The target is a putative signal peptide protein from Oliverunavirus.

Target sequence: MKFIIALIIGVLYAGNVTAQNQYVSTDNYGGLVHQYIEAAEILEEFQTLVVFDKACVSACTIYLSTEYTFPKCMKKGTIFGFHKPRFTKDTKVKDQNYLDLMIRAMWNSYPQPIKDYLTIHGWPEGNKYTIMLDKDMEGVLPYC

Starting binder: MRRRRRRRPGEPPDWVQPMLSAGIDYMAKHGYDPDEVAELRRWLADPSLSRAERADLIKRVLPNIEQ

Nothing here was measured: every structure and every effect on binding comes from a structure prediction model.

## Round 1: L62H

Q: What is the verdict on L62H: a help, a hindrance, or neither for binding the target?

A: A large hindrance, the model predicts. L62, in the binder's C-terminal loop, rests against the target's M102. With histidine there, the binder has no reliable placement. A polar ring is probably a poor partner for the greasy methionine.

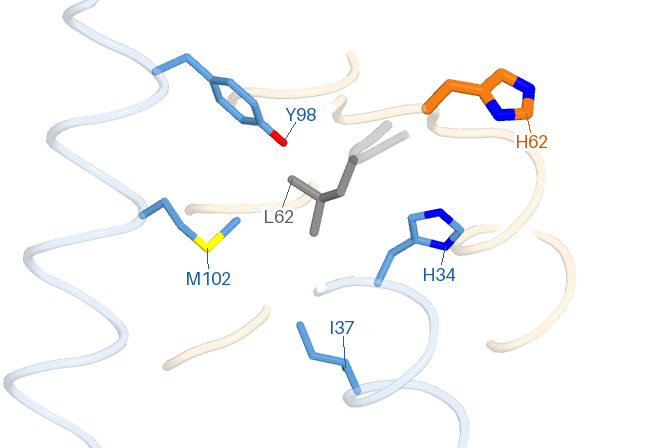
L62H near the target's H34, I37, Y98 and M102, with the old side chain in gray, the new one in orange and target residues in blue. These views use one predicted model apiece and draw its polar contacts as dashes; some don't hold up in repeat predictions, and the text doesn't count them.

## Round 2: L62Q

Q: Does L62Q disrupt the binder's association with the target?

A: Yes, predicted association is badly disrupted. Glutamine is more flexible than histidine, but it too puts a polar group where leucine met the target's M102, and the pose is again uncertain. Both results suggest a preference for a hydrophobic side chain.

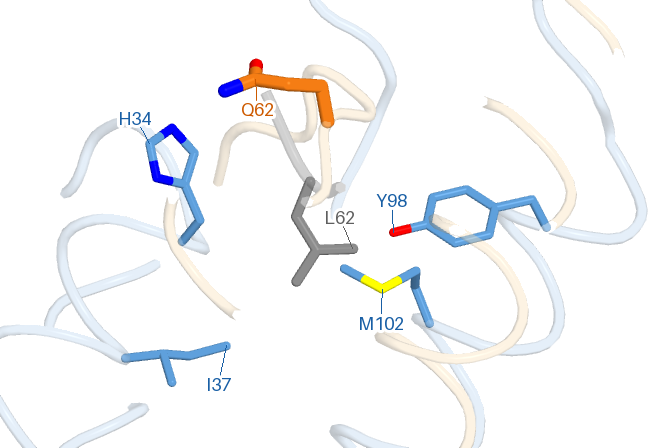
L62Q with the target's H34, I37, Y98 and M102.

## Round 3: R4L/A55G

Q: Assume R4L/A55G is introduced. Is binding predicted to drop?

A: No, it's predicted to stay about level. R4, in the binder's N-terminal tail, only grazes the target's T69, and leucine finds no lasting partner. In helix 3, A55 leans on the target's E38, a contact that nearly vanishes with glycine. Neither original contact seems essential, and the starting binder remains the working design.

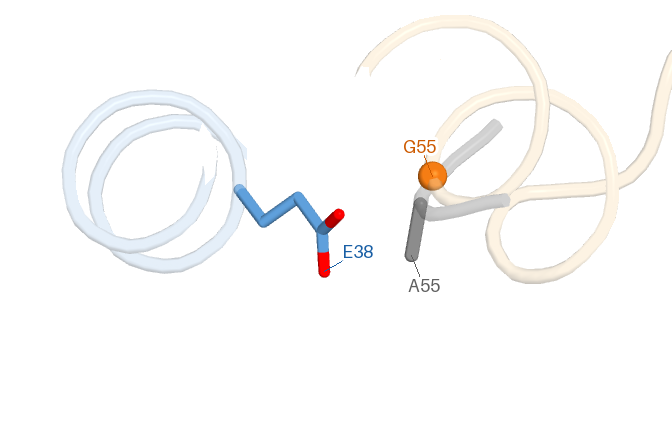
A55G beside the target's E38.

## Round 4: G23L

Q: Does G23L damage binding to the target?

A: It doesn't; predicted binding is stable. G23, in helix 1, hardly reaches the target's Y98, while leucine lies against both Y98 and L101. However, the binder's L62 and I65 lose touch with the target's M102, so gains and losses may cancel. The swap is not kept.

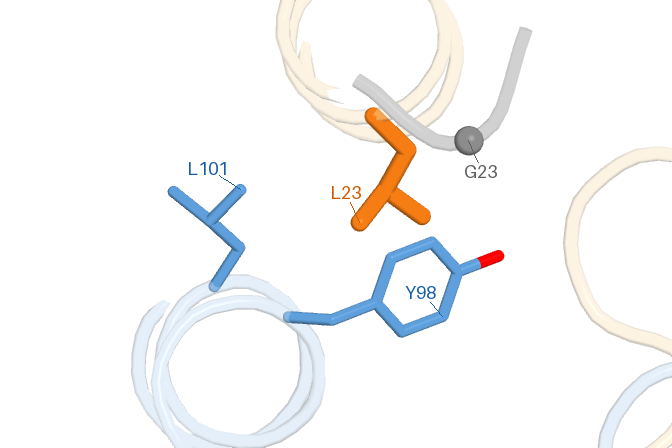
G23L with the target's Y98 and L101.

## Round 5: P13R/I65E

Q: Is P13R/I65E a help, a hindrance, or neither?

A: A predicted hindrance. The binder's P13, just before helix 1, sits against the target's E41. Its I65, in the C-terminal loop, nestles among the target's V33, F87 and M102 and forms a backbone hydrogen bond with V33. The altered binder cannot be placed with confidence. Burying a negative charge among those hydrophobic residues is a plausible cause, but the two swaps can't be separated.

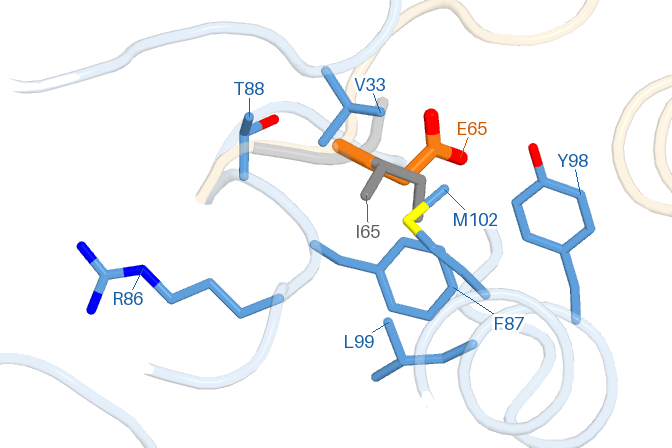
I65E amid target residues including V33, F87 and M102.

## Round 6: K59P

Q: Does K59P disrupt association?

A: Yes, in the model it does. K59, in helix 3, lies along the target's H34, whereas proline touches E38. The binder's R51 switches its salt bridge from the target's E45 to E41, and R7 loses its bridge to E41. Proline lacks the backbone NH that a helix relies on, so it may distort this stretch.

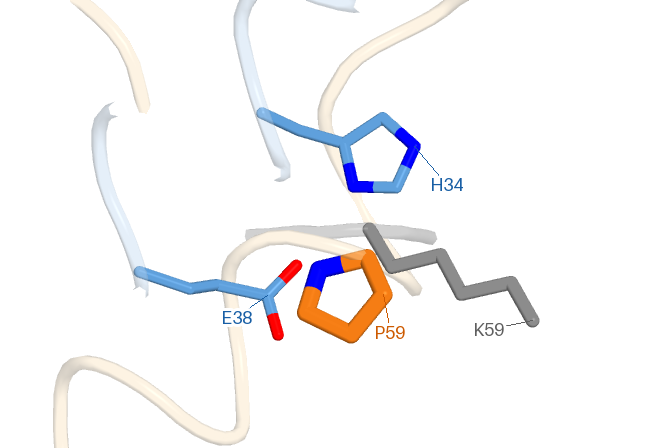
K59P with the target's H34 and E38.

## Round 7: L62S/E66I

Q: Suppose L62S/E66I goes in. Is binding predicted to drop?

A: Yes, it's predicted to drop steeply. Serine removes the binder's hydrophobic contact with the target's M102. Isoleucine removes the charge of the binder's E66, a loop residue that forms a salt bridge and a backbone hydrogen bond with the target's R86. No trustworthy pose emerges. This fits the earlier polar swaps at 62, though either change could contribute.

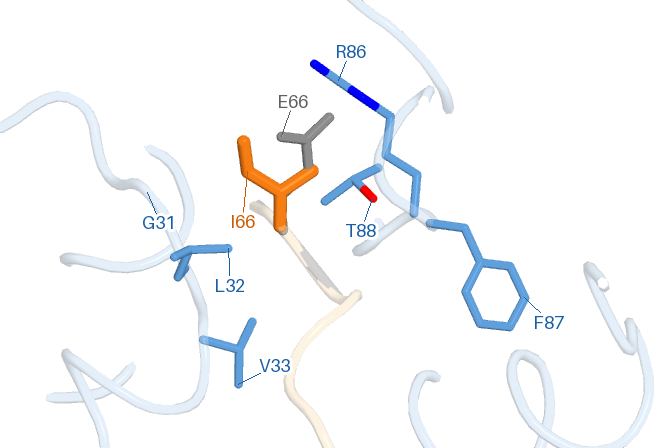
E66I near target residues including L32, R86 and T88.

## Round 8: M19I/E66L

Q: Does M19I/E66L damage binding?

A: It does; predicted binding suffers. M19 reaches from helix 1 to the target's M102 and A105, and the shorter, branched isoleucine may fit less well. Leucine at the binder's position 66 cannot form the salt bridge to the target's R86. The model settles on no clear arrangement, and neither swap can be singled out.

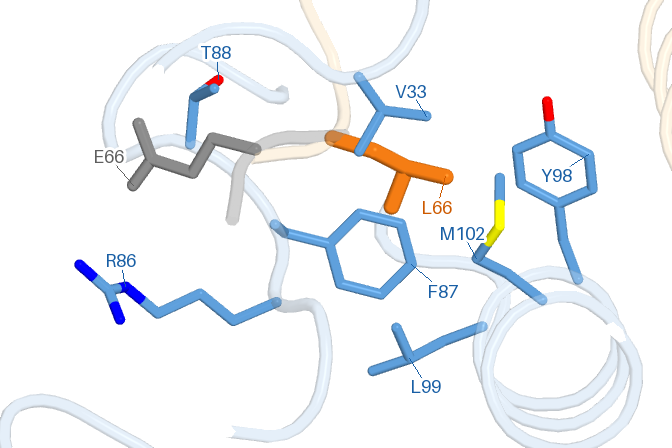
E66L near target residues including R86, F87 and T88.

## Round 9: E66S

Q: What about E66S alone: help, hindrance, or neither?

A: A hindrance, by the model's reckoning. Glutamate lies against the target's R86 and T88 and pairs with the arginine's charge; with serine, the binder's position becomes doubtful. Every replacement so far is uncharged and belongs to a weaker predicted binder, which suggests the salt bridge matters.

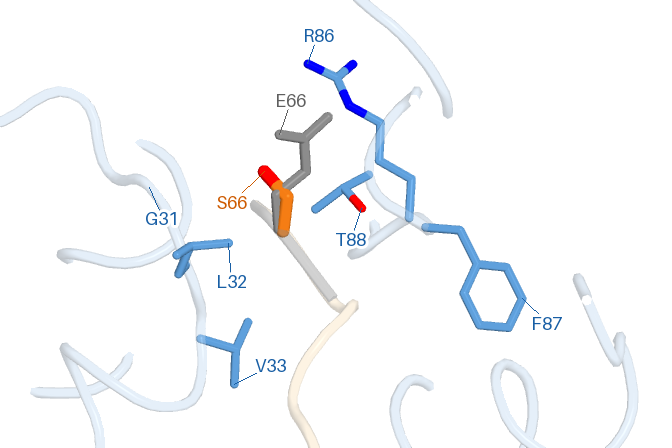
E66S near target residues including L32, R86 and T88.

## Round 10: A22L

Q: Does A22L disrupt association?

A: No, predicted association is essentially unaffected. In helix 1, alanine touches the target's Y98, and the longer leucine meets L101 instead. Meanwhile, the binder's M19 gains the target's Y98 and loses A105. This looks like an even trade of hydrophobic contacts, and A22 stays.

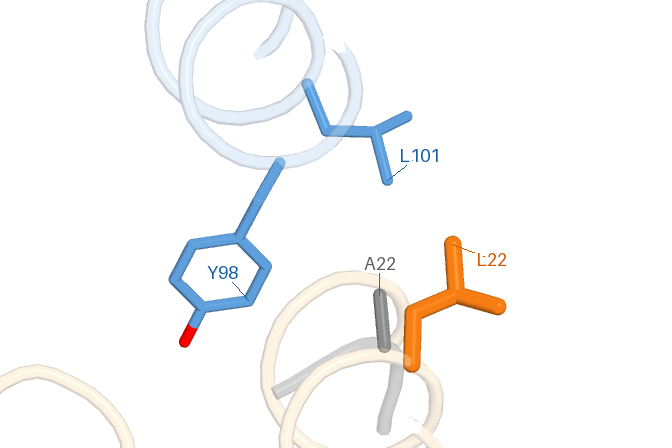
A22L with the target's Y98 and L101.

## Round 11: W15R

Q: Assume W15R is introduced. Is binding predicted to drop?

A: No, it's predicted to stay about level, though the pose shifts. W15, early in helix 1, fits among the target's I37, I62, E67, M106 and S109 and hydrogen bonds to Y68. Arginine instead lies against the target's E67 and bonds to the backbone of its T66. The binder's Q17 picks up the target's I37 and E67, so the new arrangement may compensate for the lost ring. The working design is still the starting binder.

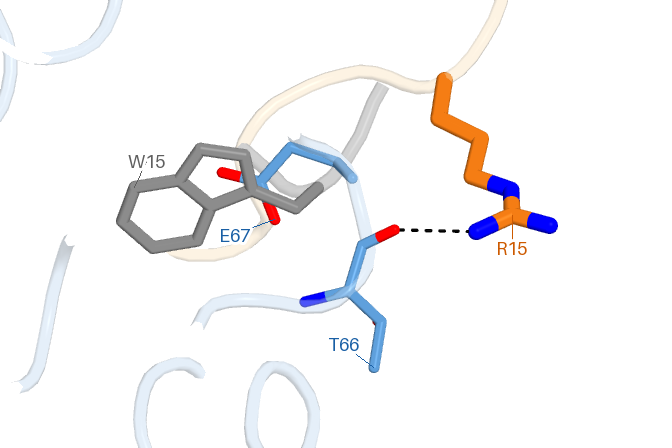
W15R with the target's T66 and E67, the old binder laid onto the new pose.

## Round 12: P12F

Q: Does P12F damage binding?

A: It doesn't; predicted binding improves greatly. Neither residue makes a lasting target contact from this spot in the loop before helix 1. Nearby, the binder's P13 gains the target's Y68, and W15 moves its hydrogen bond from Y68 to the target's S65. Farther off, the binder's V61 loses its backbone bond to the target's Y98, and L62 leaves M102.

These contacts don't explain so large a gain, though removing a rigid proline may let the loop settle differently. P12F joins the working design.

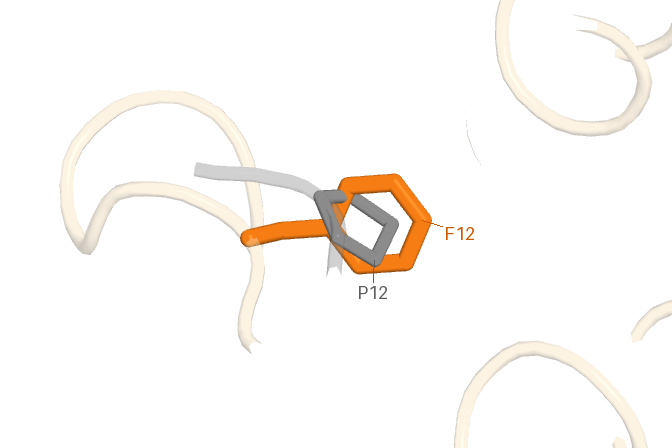
P12F, with no target residue close enough to be drawn.

## Round 13: W15M

Q: Is W15M a help, a hindrance, or neither?

A: A large predicted hindrance. In the working design, tryptophan touches the target's I37, I62, S65, E67, Y68, M106 and S109, and its side chain hydrogen bonds to S65. Methionine keeps only its contacts with S65 and S109. The broad ring seems important in this pose; arginine was tolerated, but before P12F and with the binder repositioned.

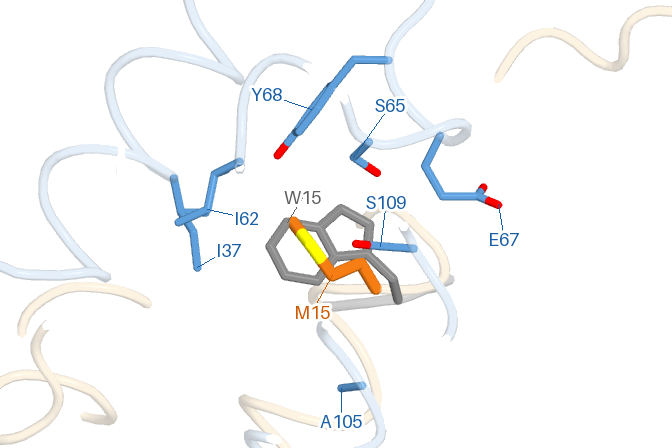
W15M among target residues including I37, I62, S65, Y68 and S109.

## Round 14: P63G

Q: Does P63G disrupt association?

A: No, association is predicted to be promoted. Proline and glycine alike only brush the target's L32, H34 and T88 from the C-terminal loop. Yet the binder's V61 regains its backbone hydrogen bond to the target's Y98, and W15 switches its bond from the target's S65 back to Y68. Glycine's flexibility may help the loop seat itself. The working design now carries P12F/P63G.

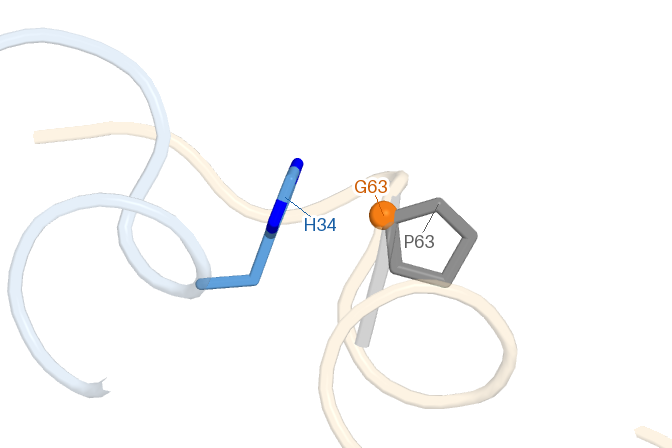
P63G beside the target's H34.

## Round 15: N64D

Q: Suppose N64D goes in. Is binding predicted to drop?

A: Yes, it's predicted to drop. The binder's N64, in the same loop, touches the target's F87 and T91 and forms a backbone hydrogen bond with T88. Aspartate keeps the T88 bond and adds a backbone bond to T91, but loses F87. That exchange doesn't clearly explain the decline. N64 stays in the working design.

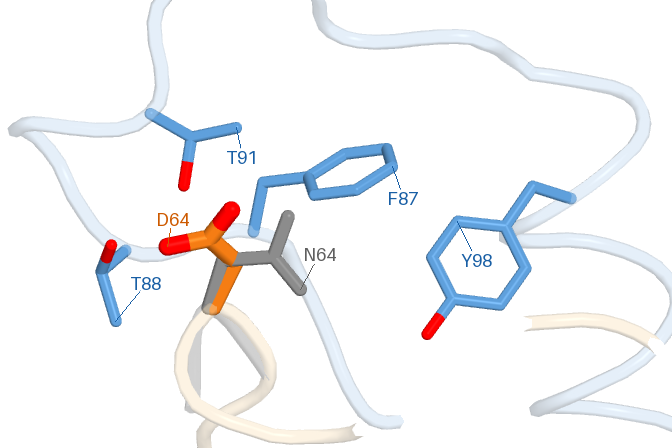
N64D with the target's F87, T88, T91 and Y98.

## Round 16: P13V

Q: Does P13V damage binding?

A: It does; binding is expected to suffer. Proline rests on the target's E41 and Y68, while valine sits against E67 and Y68. Next door, the binder's D14 loses its backbone hydrogen bond to the target's E67. Proline's rigidity may help position the start of helix 1.

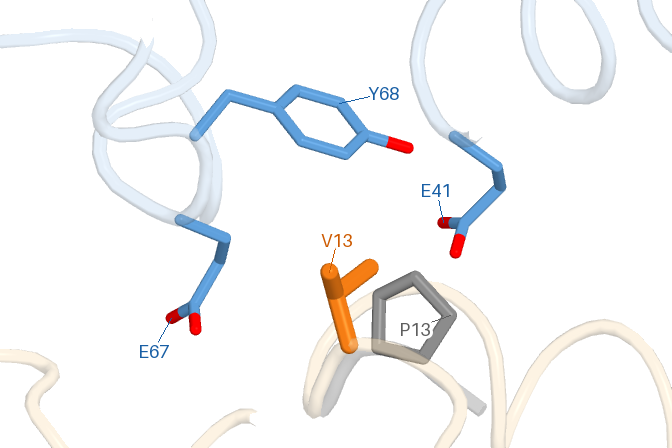
P13V with the target's E41, E67 and Y68.

## Round 17: Q67W

Q: What is the verdict on Q67W: help, hindrance, or neither?

A: Neither, really, according to the model. Q67, the binder's last residue, tucks against the target's S58, A59, P85 and M106 and hydrogen bonds to the backbones of G31, A59 and H83. Tryptophan preserves all this and also touches the target's V33, I62 and Y110. The extra contact brings no clear benefit, perhaps because the shared hydrogen bonds do most of the work. Glutamine stays.

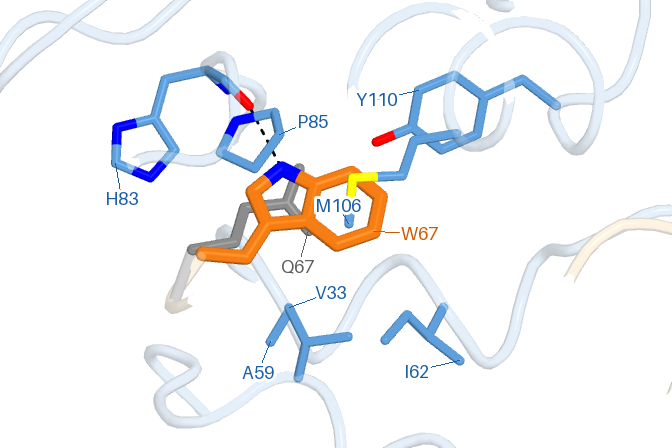
Q67W among target residues including V33, A59, H83, P85 and Y110.

## Round 18: P18A/N64D

Q: Does P18A/N64D disrupt association?

A: No, the model predicts that association is promoted. Position 18, in helix 1, has no lasting target contact as either proline or alanine. The binder's D64 again loses the target's F87 and adds a backbone bond to T91. Elsewhere, R7 gains a salt bridge to the target's E44, and W15 trades its hydrogen bond to Y68 for one to the target's S65.

N64D alone lowered predicted binding in this same working design, so adding P18A makes the difference, possibly by making helix 1 more regular. P18A is untested alone, so whether D64 contributes is unknown. Both swaps are kept.

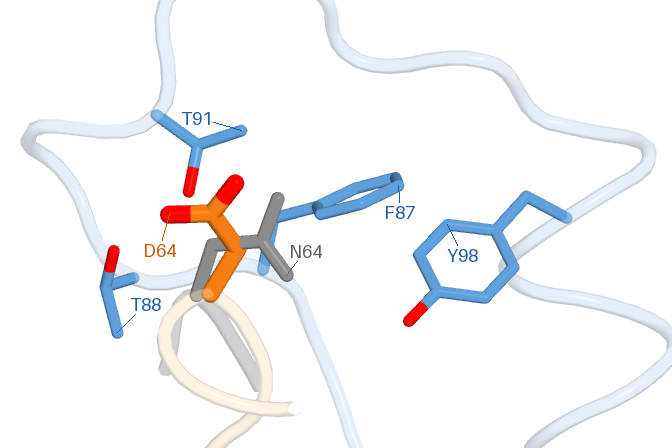
N64D, from the P18A/N64D pair, with the target's F87, T88, T91 and Y98.

## The resulting design

The best design overall carries P12F/P18A/P63G/N64D. It is predicted to bind far better than the starting binder, with a confidently modelled interface in which F12 now rests against the target's E41.

Final binder: MRRRRRRRPGEFPDWVQAMLSAGIDYMAKHGYDPDEVAELRRWLADPSLSRAERADLIKRVLGDIEQ

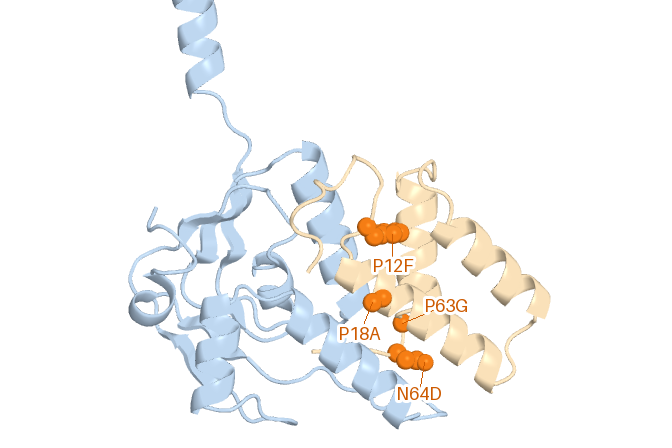
The whole final complex, with the target in pale blue, the binder in pale orange and side chains that differ from the start as orange spheres.

## What this target wants

The predictions favor a C-terminal binder loop that hydrogen bonds to the target's backbone through positions 64 to 67. It wants glutamate at 66, facing the target's R86, and leucine over polar residues at 62, although L62 has no steady contact in the final model. Isoleucine at 65 suits the target's V33, F87 and M102, but its only replacement came paired with another swap.

Around helix 1, the predictions favor proline at 13 and, in this pose, tryptophan at 15 against the target's I37, I62 and S65. The binder's M19 covers the target's M102, A105 and M106. Its R7, R51 and R54 pair with the target's acidic E41, E44 and E45, though no swap tests them directly.

The predicted gains all involve replacing prolines with little or no target contact: phenylalanine at 12, glycine at 63, and alanine at 18 alongside D64. Extra bulk at 22, 23 or 67 brings no clear predicted reward. The changes to avoid are polar residues at 62, loss of the charge at 66, methionine at 15, valine at 13, proline at 59 and N64D on its own.